# Varying a nanobody against a Caenorhabditis DUF148 protein

The surface this nanobody covers is a helical face of a DUF148 domain-containing protein from Caenorhabditis, where hydrophobic side chains lie beside polar and charged ones.

Target sequence: MDVPFQNPDVLRLAELQVNPILDALNNAFDEFSRVVKARPSLTTAVIVENIREELIGFVNVITMQMNTGNVTGLVNHLLDAQNMTQKIIMVTRKIRFENGCRGFHVTD

Starting nanobody (VHH, 118 residues): ELQLVESGGGLVQAGGSLTVSCAASGFTFSSHNYGWSRQAPGKERELVAYILSNGKTYIEDTVKGRFTISRDNAKNTLYLQMNSLKPEDTAMYYCARRSPAEPFGFYWGQGTQVTVSG

Predicted complex (target, then binder):
Amino acid sequence: MDVPFQNPDVLRLAELQVNPILDALNNAFDEFSRVVKARPSLTTAVIVENIREELIGFVNVITMQMNTGNVTGLVNHLLDAQNMTQKIIMVTRKIRFENGCRGFHVTD
Amino acid sequence: ELQLVESGGGLVQAGGSLTVSCAASGFTFSSHNYGWSRQAPGKERELVAYILSNGKTYIEDTVKGRFTISRDNAKNTLYLQMNSLKPEDTAMYYCARRSPAEPFGFYWGQGTQVTVSG
């Protein structure tokens, strides 16, 4: 097996630049998962699985881009991860509000 | 272009059975996950069954034991077999697929009406 490089600078970049972004995404997903378990439905279970698949994809692609020095690809996928994080947070807030207002039928 | 076309709806008496179908085109059917949703008058659309490309199924609790989702990859067709139908199952039934790059969204067709009397 070839080990093409040992690059501690790539690891440091990941810890300083990439890891906070991926941690925020994972934390948003964990919070979404907790919130939807309060009122489980088939729709939210399917959405949790869909988001999990996206997260795995982000980690794999970002890891490869760091290791190969693909700076342009890395920047684009980090931006996509941040955008997904914001989408998850917004939907989580909407669901949390709807759970608290269930008895009023005021959703719009 | 992605197309999902539902058929097989109709009027049925309570306790009866009905199968609705969804013909899919414009993409590779076998590599995707699919579901059935329904929308009753004055209610929000809800997913009632889902099937993964590997054949694993998910069924909503209120229809578990009565509804069965299946797929025929050779015919690019999704099915929902509905047994022991109740008046509260009356709804427009939609075939659904996940929107690309948007895990919160679904594409669905125009729907097929199922009406359960009695």

Residues are numbered sequentially along each chain, without an antibody numbering scheme. Every change is in the binder, and each variant is made from the running best and compared with it. All structures, and all gains, losses and ties, are computed rather than measured.

## 1. F104M

What happens when Phe104, in the binder's CDR3 loop, becomes methionine?

Result: The change is predicted to be tolerated, and the start remains the running best. A flexible hydrophobic chain replaces a ring, but neither design docks reliably enough for contacts to be compared.

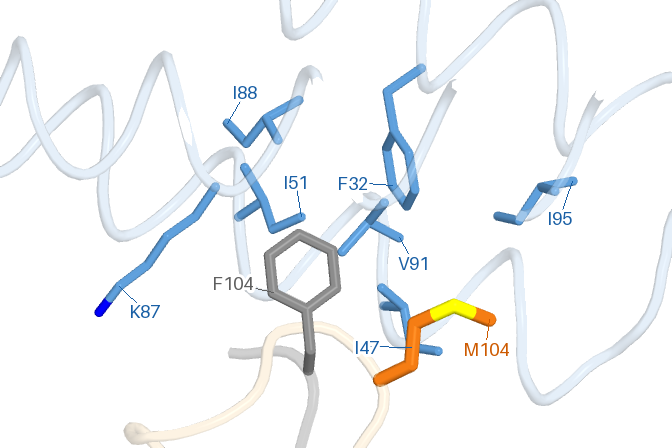
F104M is shown near target Phe32, Ile47, Ile51 and Val91, with the old side chain gray, the new one orange and target residues blue. Each close-up shows one of several predicted models, with close polar atoms joined by dashes; the text follows the consensus of the predictions, so the two can differ.

## 2. F106Q

How does a polar glutamine fare in place of CDR3's Phe106?

Result: The variant comes out level in the prediction and is not kept. With either the ring or the amide, the binder's placement is uncertain.

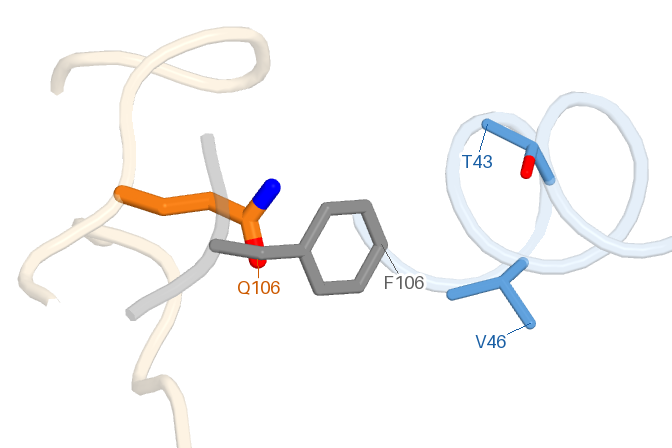
F106Q is shown with target Thr43 and Val46.

## 3. R98I and P103V

What if CDR3 takes isoleucine for Arg98 and valine for Pro103?

Result: The pair is predicted to be damaging. It removes a positive charge and a backbone constraint together, and with no dependable pose before or after, neither loss can be singled out.

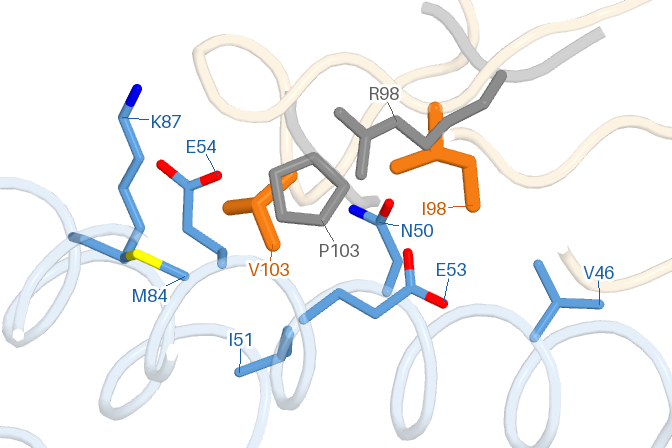
R98I and P103V are shown with target residues including Asn50, Glu53, Glu54 and Met84.

## 4. Y50V and F104I

What follows when Tyr50 in CDR2 becomes valine and Phe104 in CDR3 becomes isoleucine?

Result: This variant comes out behind the start in the prediction. Both rings give way to smaller branched groups, so lost packing surface is a possible cause, though there are no trustworthy contacts to confirm it.

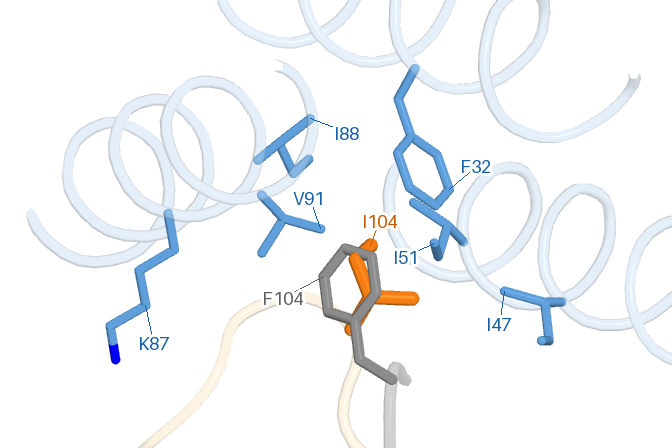
F104I is shown with target residues including Phe32, Ile47, Ile51 and Ile88.

## 5. Y58H and F106V

How does the design respond to histidine for CDR2's Tyr58 together with valine for CDR3's Phe106?

Result: The combination is predicted to destabilize the complex. Both side chains shrink, but the docking stays unresolved and offers no explanation.

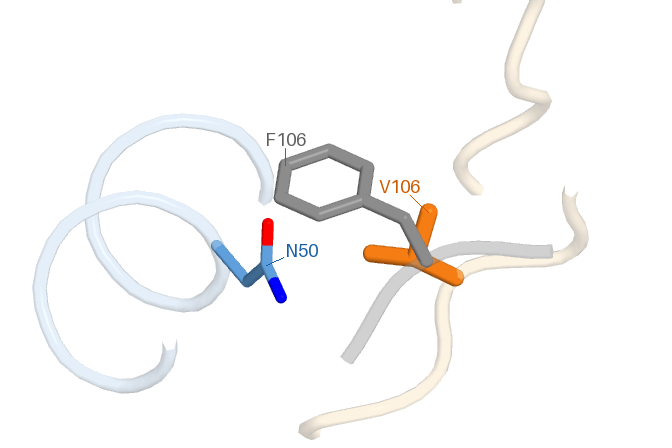
F106V is shown beside target Asn50, with the old binder laid onto the new pose.

## 6. Y50S and F104I

What if F104I is paired with serine at binder position 50?

Result: The variant falls behind in the prediction, again without a settled pose. Because it shares F104I with variant 4, the cost could lie there, in losing Tyr50, or in both.

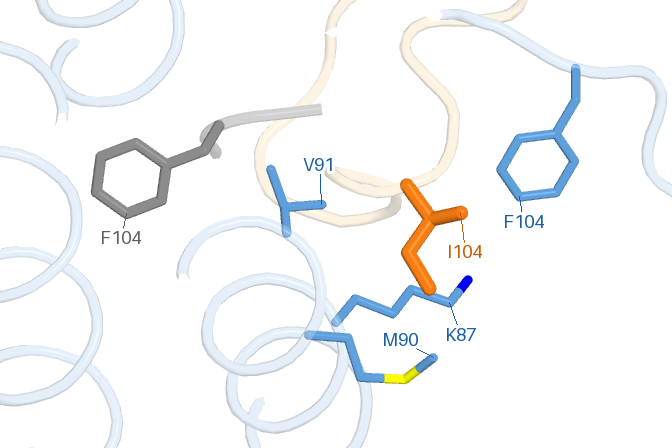
F104I is shown with the target's Lys87, Met90, Val91 and its own Phe104, with the old binder laid onto the new pose.

## 7. F106L

What does leucine do in place of the binder's Phe106?

Result: It is predicted to be neutral, so the start is still the running best. Keeping hydrophobic character without the ring leaves the binder's position as unclear as before.

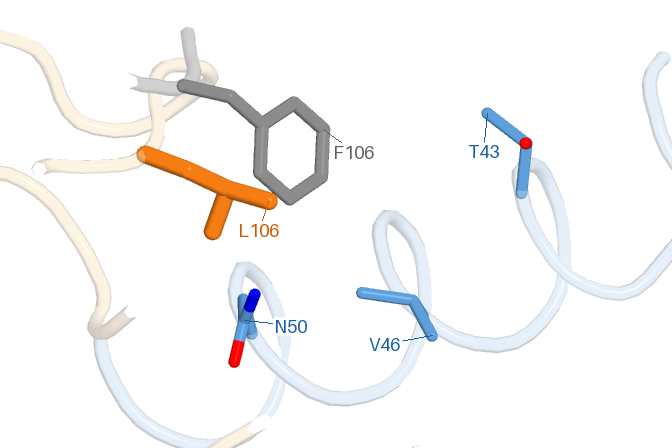
F106L is shown with target Thr43, Val46 and Asn50.

## 8. E102N

What happens when the acidic Glu102 in CDR3 becomes an uncharged asparagine?

Result: The variant comes out far ahead in the prediction, and E102N is carried forward. The binder now has a credible pose, in which Asn102 only grazes target Lys87 and Asp108. Such light contact hardly accounts for the gain. Removing the glutamate may matter more, perhaps by relieving repulsion from target Asp108 or the acidic part of the site.

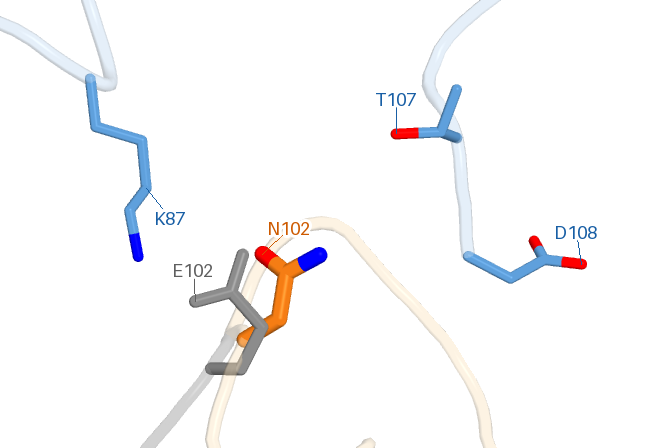
E102N is shown with target Lys87, Thr107 and Asp108.

## 9. R98Q

How does the new running best fare with glutamine for Arg98 in CDR3?

Result: The change is predicted to be tolerated, and Arg98 stays. Arginine forms salt bridges with target Glu53 and Glu54, rests against target Asn50 and hydrogen-bonds to its backbone. Glutamine keeps only the packing, and the binder's framework also loses contacts with target Leu42 and Thr43.

New hydrogen bonds may compensate: binder Asn33 reaches target Asn50 and Glu53, and binder Tyr50 reaches target Asn50. Even a prominent salt bridge can apparently be replaceable.

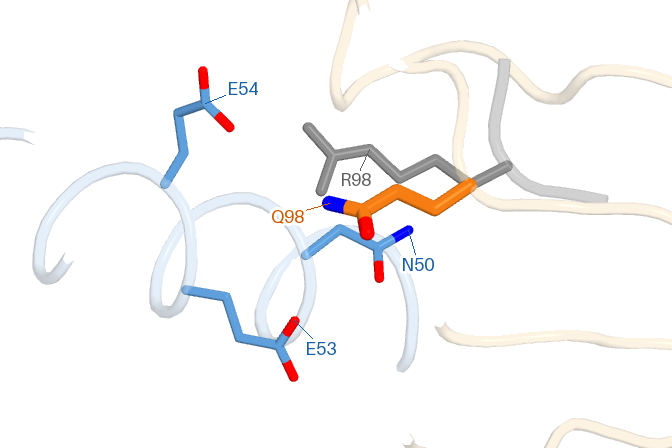
R98Q is shown with target Asn50, Glu53 and Glu54.

## 10. G105D

What is the effect of aspartate in place of CDR3's Gly105?

Result: It is predicted to destabilize the complex and is dropped. Glycine lightly brushes target Asp108, whereas aspartate finds no lasting partner. Framework contacts with target Leu42 and Thr43 disappear, although binder Asn33 gains a hydrogen bond to target Glu53 and binder Tyr58 meets target Leu42. Repulsion from Asp108, or the loss of glycine's backbone freedom, could explain the cost.

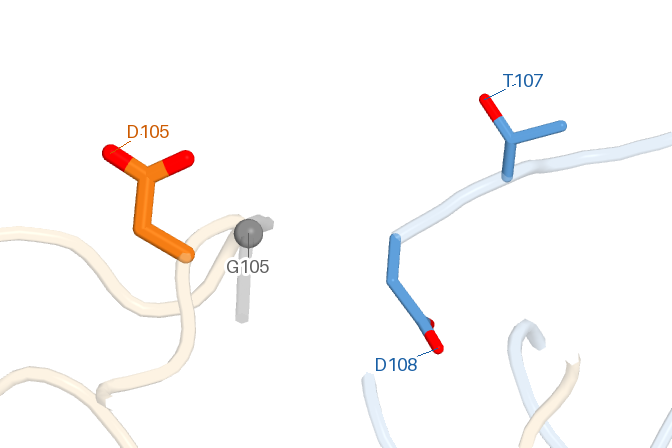
G105D is shown with target Thr107 and Asp108.

## 11. S99N and A101G

What if Ser99 becomes asparagine and Ala101 becomes glycine, both in CDR3?

Result: The pair is predicted to be advantageous, and both changes join the running best. Position 99 has no persistent target contact either way. Alanine had none either, but Gly101 hydrogen-bonds through its backbone to target Glu54.

The backbone of binder Pro103 also gains a hydrogen bond to target Asn50, and binder Tyr58 settles against target Leu42. In exchange, binder Glu60 loses its bond to the Leu42 backbone, and binder Phe106 stops packing against target Val46 and Ile47. Glycine may let the loop fit the helix more closely, but this variant cannot divide the credit between the changes.

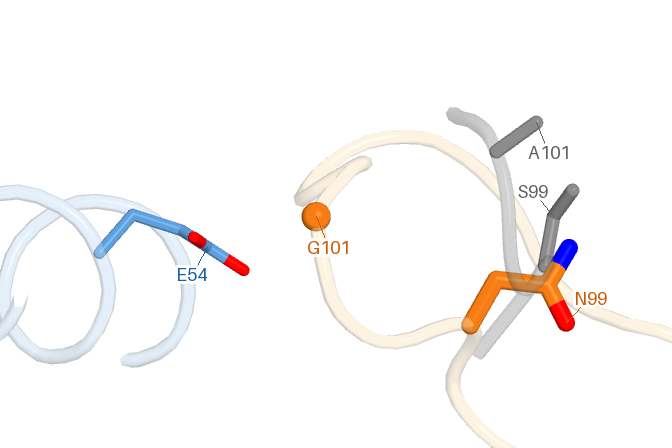
S99N and A101G are shown with target Glu54, with the old binder laid onto the new pose.

## 12. G101Y

How does tyrosine compare with glycine at binder position 101?

Result: It comes out behind in the prediction, so Gly101 remains. The backbone bond to target Glu54 disappears, and the ring finds no stable contact. Binder Glu60 and Phe106 regain contacts with target Leu42 and Val46, respectively. Since alanine also lacked the Glu54 bond, that bond may depend on a loop shape that glycine adopts more easily.

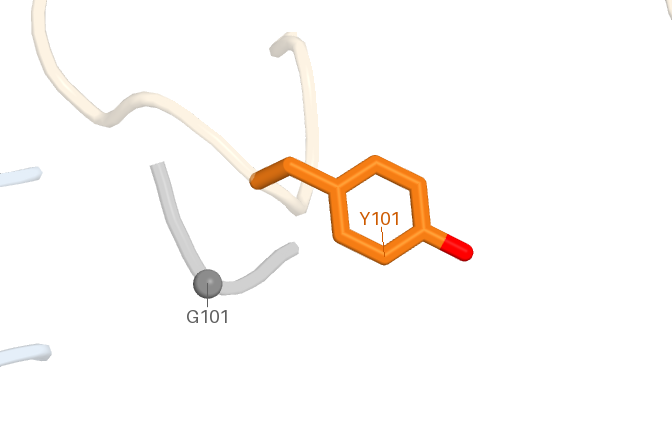
G101Y is shown with the old binder laid onto the new pose and no target residue near enough to draw.

## 13. F104V

What happens when valine replaces Phe104 in the current CDR3?

Result: The change is predicted to be severely damaging and is not kept. Phenylalanine nestles among target Phe32, Ile47, Ile51, Lys87, Ile88 and Val91, while valine reaches only Ile47 and Val91. Binder Glu60 recovers its bond to target Leu42, but the short side chain probably leaves a largely hydrophobic pocket underfilled. The longer methionine was tolerated in variant 1, although that comparison lacked a reliable pose.

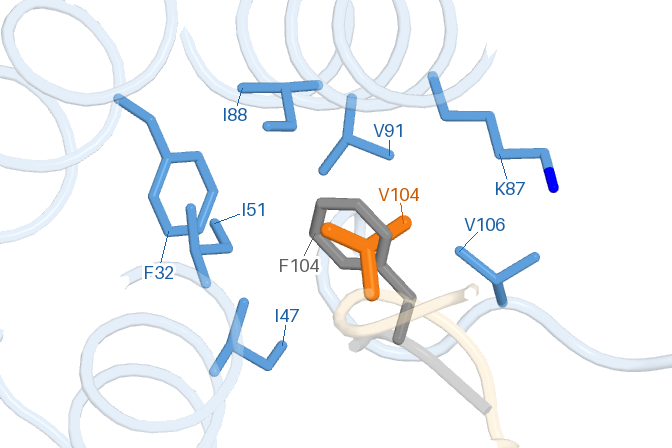
F104V is shown with target residues including Phe32, Ile47, Ile51, Lys87, Ile88 and Val91.

## 14. F106Y

What does adding a hydroxyl to CDR3's Phe106 do?

Result: Tyrosine is predicted to stabilize the complex and enters the running best. Phenylalanine only skims target Val46 and Asn50, whereas tyrosine hydrogen-bonds to Asn50. The hydroxyl plausibly gives an underused ring a way to engage its polar neighbor. Glutamine made no difference here in variant 2, but it is shorter and was tried before the binder had a settled position.

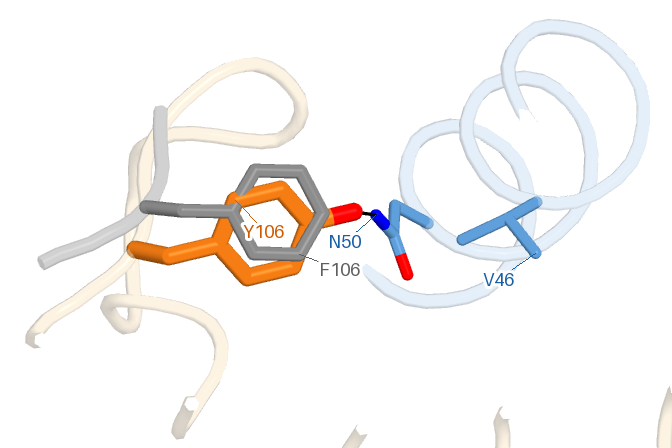
F106Y is shown with target Val46 and Asn50.

## 15. Y58D and G101W

What follows from aspartate for CDR2's Tyr58 combined with tryptophan for CDR3's Gly101?

Result: The variant comes out far behind in the prediction and is set aside. In the running best, Tyr58 lies against target Leu42 and Glu49, and Gly101 bonds to target Glu54. The variant can no longer be placed with confidence. Aspartate may be repelled by Glu49, and tryptophan may disturb the loop as tyrosine seemed to, but their shares are unknown.

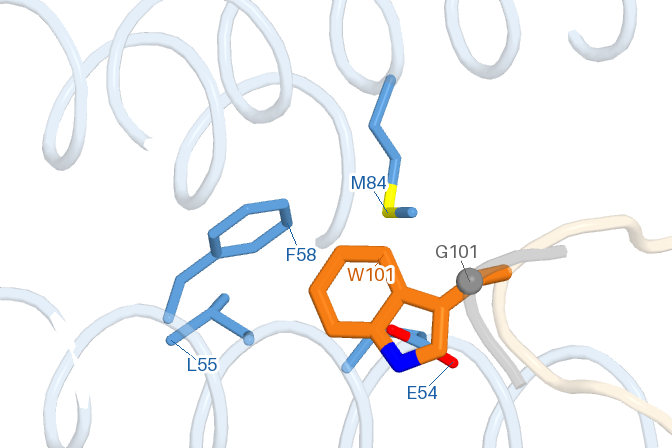
G101W is shown with target Glu54, Leu55, Phe58 and Met84, with the variant laid onto the earlier design's pose.

## 16. Y50K

How does lysine fare in place of Tyr50 in CDR2?

Result: It is predicted to destabilize the complex greatly, so Tyr50 stays. Tyrosine presses against target Val46 and hydrogen-bonds to target Asn50, while the lysine variant has no convincing pose. Although the site carries acidic residues, a flexible charged chain is probably a poor substitute for a ring covering a hydrophobic spot.

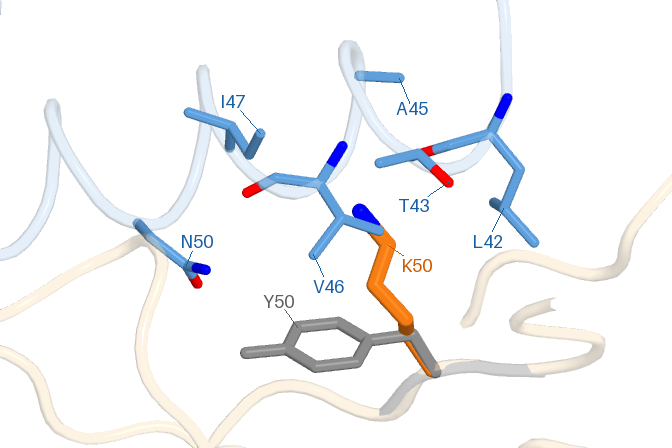
Y50K is shown with target residues including Leu42, Val46 and Asn50, with the variant laid onto the earlier design's pose.

## What the target wants from a binder

The best design overall carries S99N, A101G, E102N and F106Y. It comes out far ahead of the start in the prediction, and its interface is modelled with moderate confidence.

Final sequence: ELQLVESGGGLVQAGGSLTVSCAASGFTFSSHNYGWSRQAPGKERELVAYILSNGKTYIEDTVKGRFTISRDNAKNTLYLQMNSLKPEDTAMYYCARRNPGNPFGYYWGQGTQVTVSG

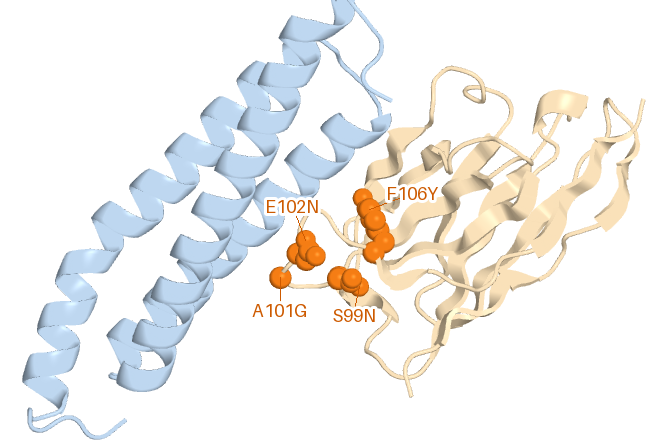
The final complex is shown with the target pale blue, the binder pale orange and the side chains that differ from the start as orange spheres.

The predictions favor a large hydrophobic side chain at binder position 104, where phenylalanine fills the patch around target Phe32, Ile47, Ile51 and Val91. They also favor tyrosine at binder positions 50 and 106: both hydrogen-bond to target Asn50, and Tyr50 covers target Val46 as well. Binder Tyr58 and the framework's Leu47 and Glu60 gather around target Leu42, though none was varied alone.

Within CDR3, the favored loop has glycine at 101 and 105 and an uncharged asparagine at 102. Gly101 and Pro103 offer backbone hydrogen bonds to target Glu54 and Asn50, respectively, and the proline also packs against target Ile51 and Met84. Binder Asn33 bonds to target Glu53, and binder Arg98 pairs with Glu53 and Glu54, although glutamine at 98 was predicted to serve about as well when tried.

The predictions argue against acidic side chains at binder positions 102 and 105, bulky rings at 101, a small side chain such as valine at 104, and lysine in place of Tyr50.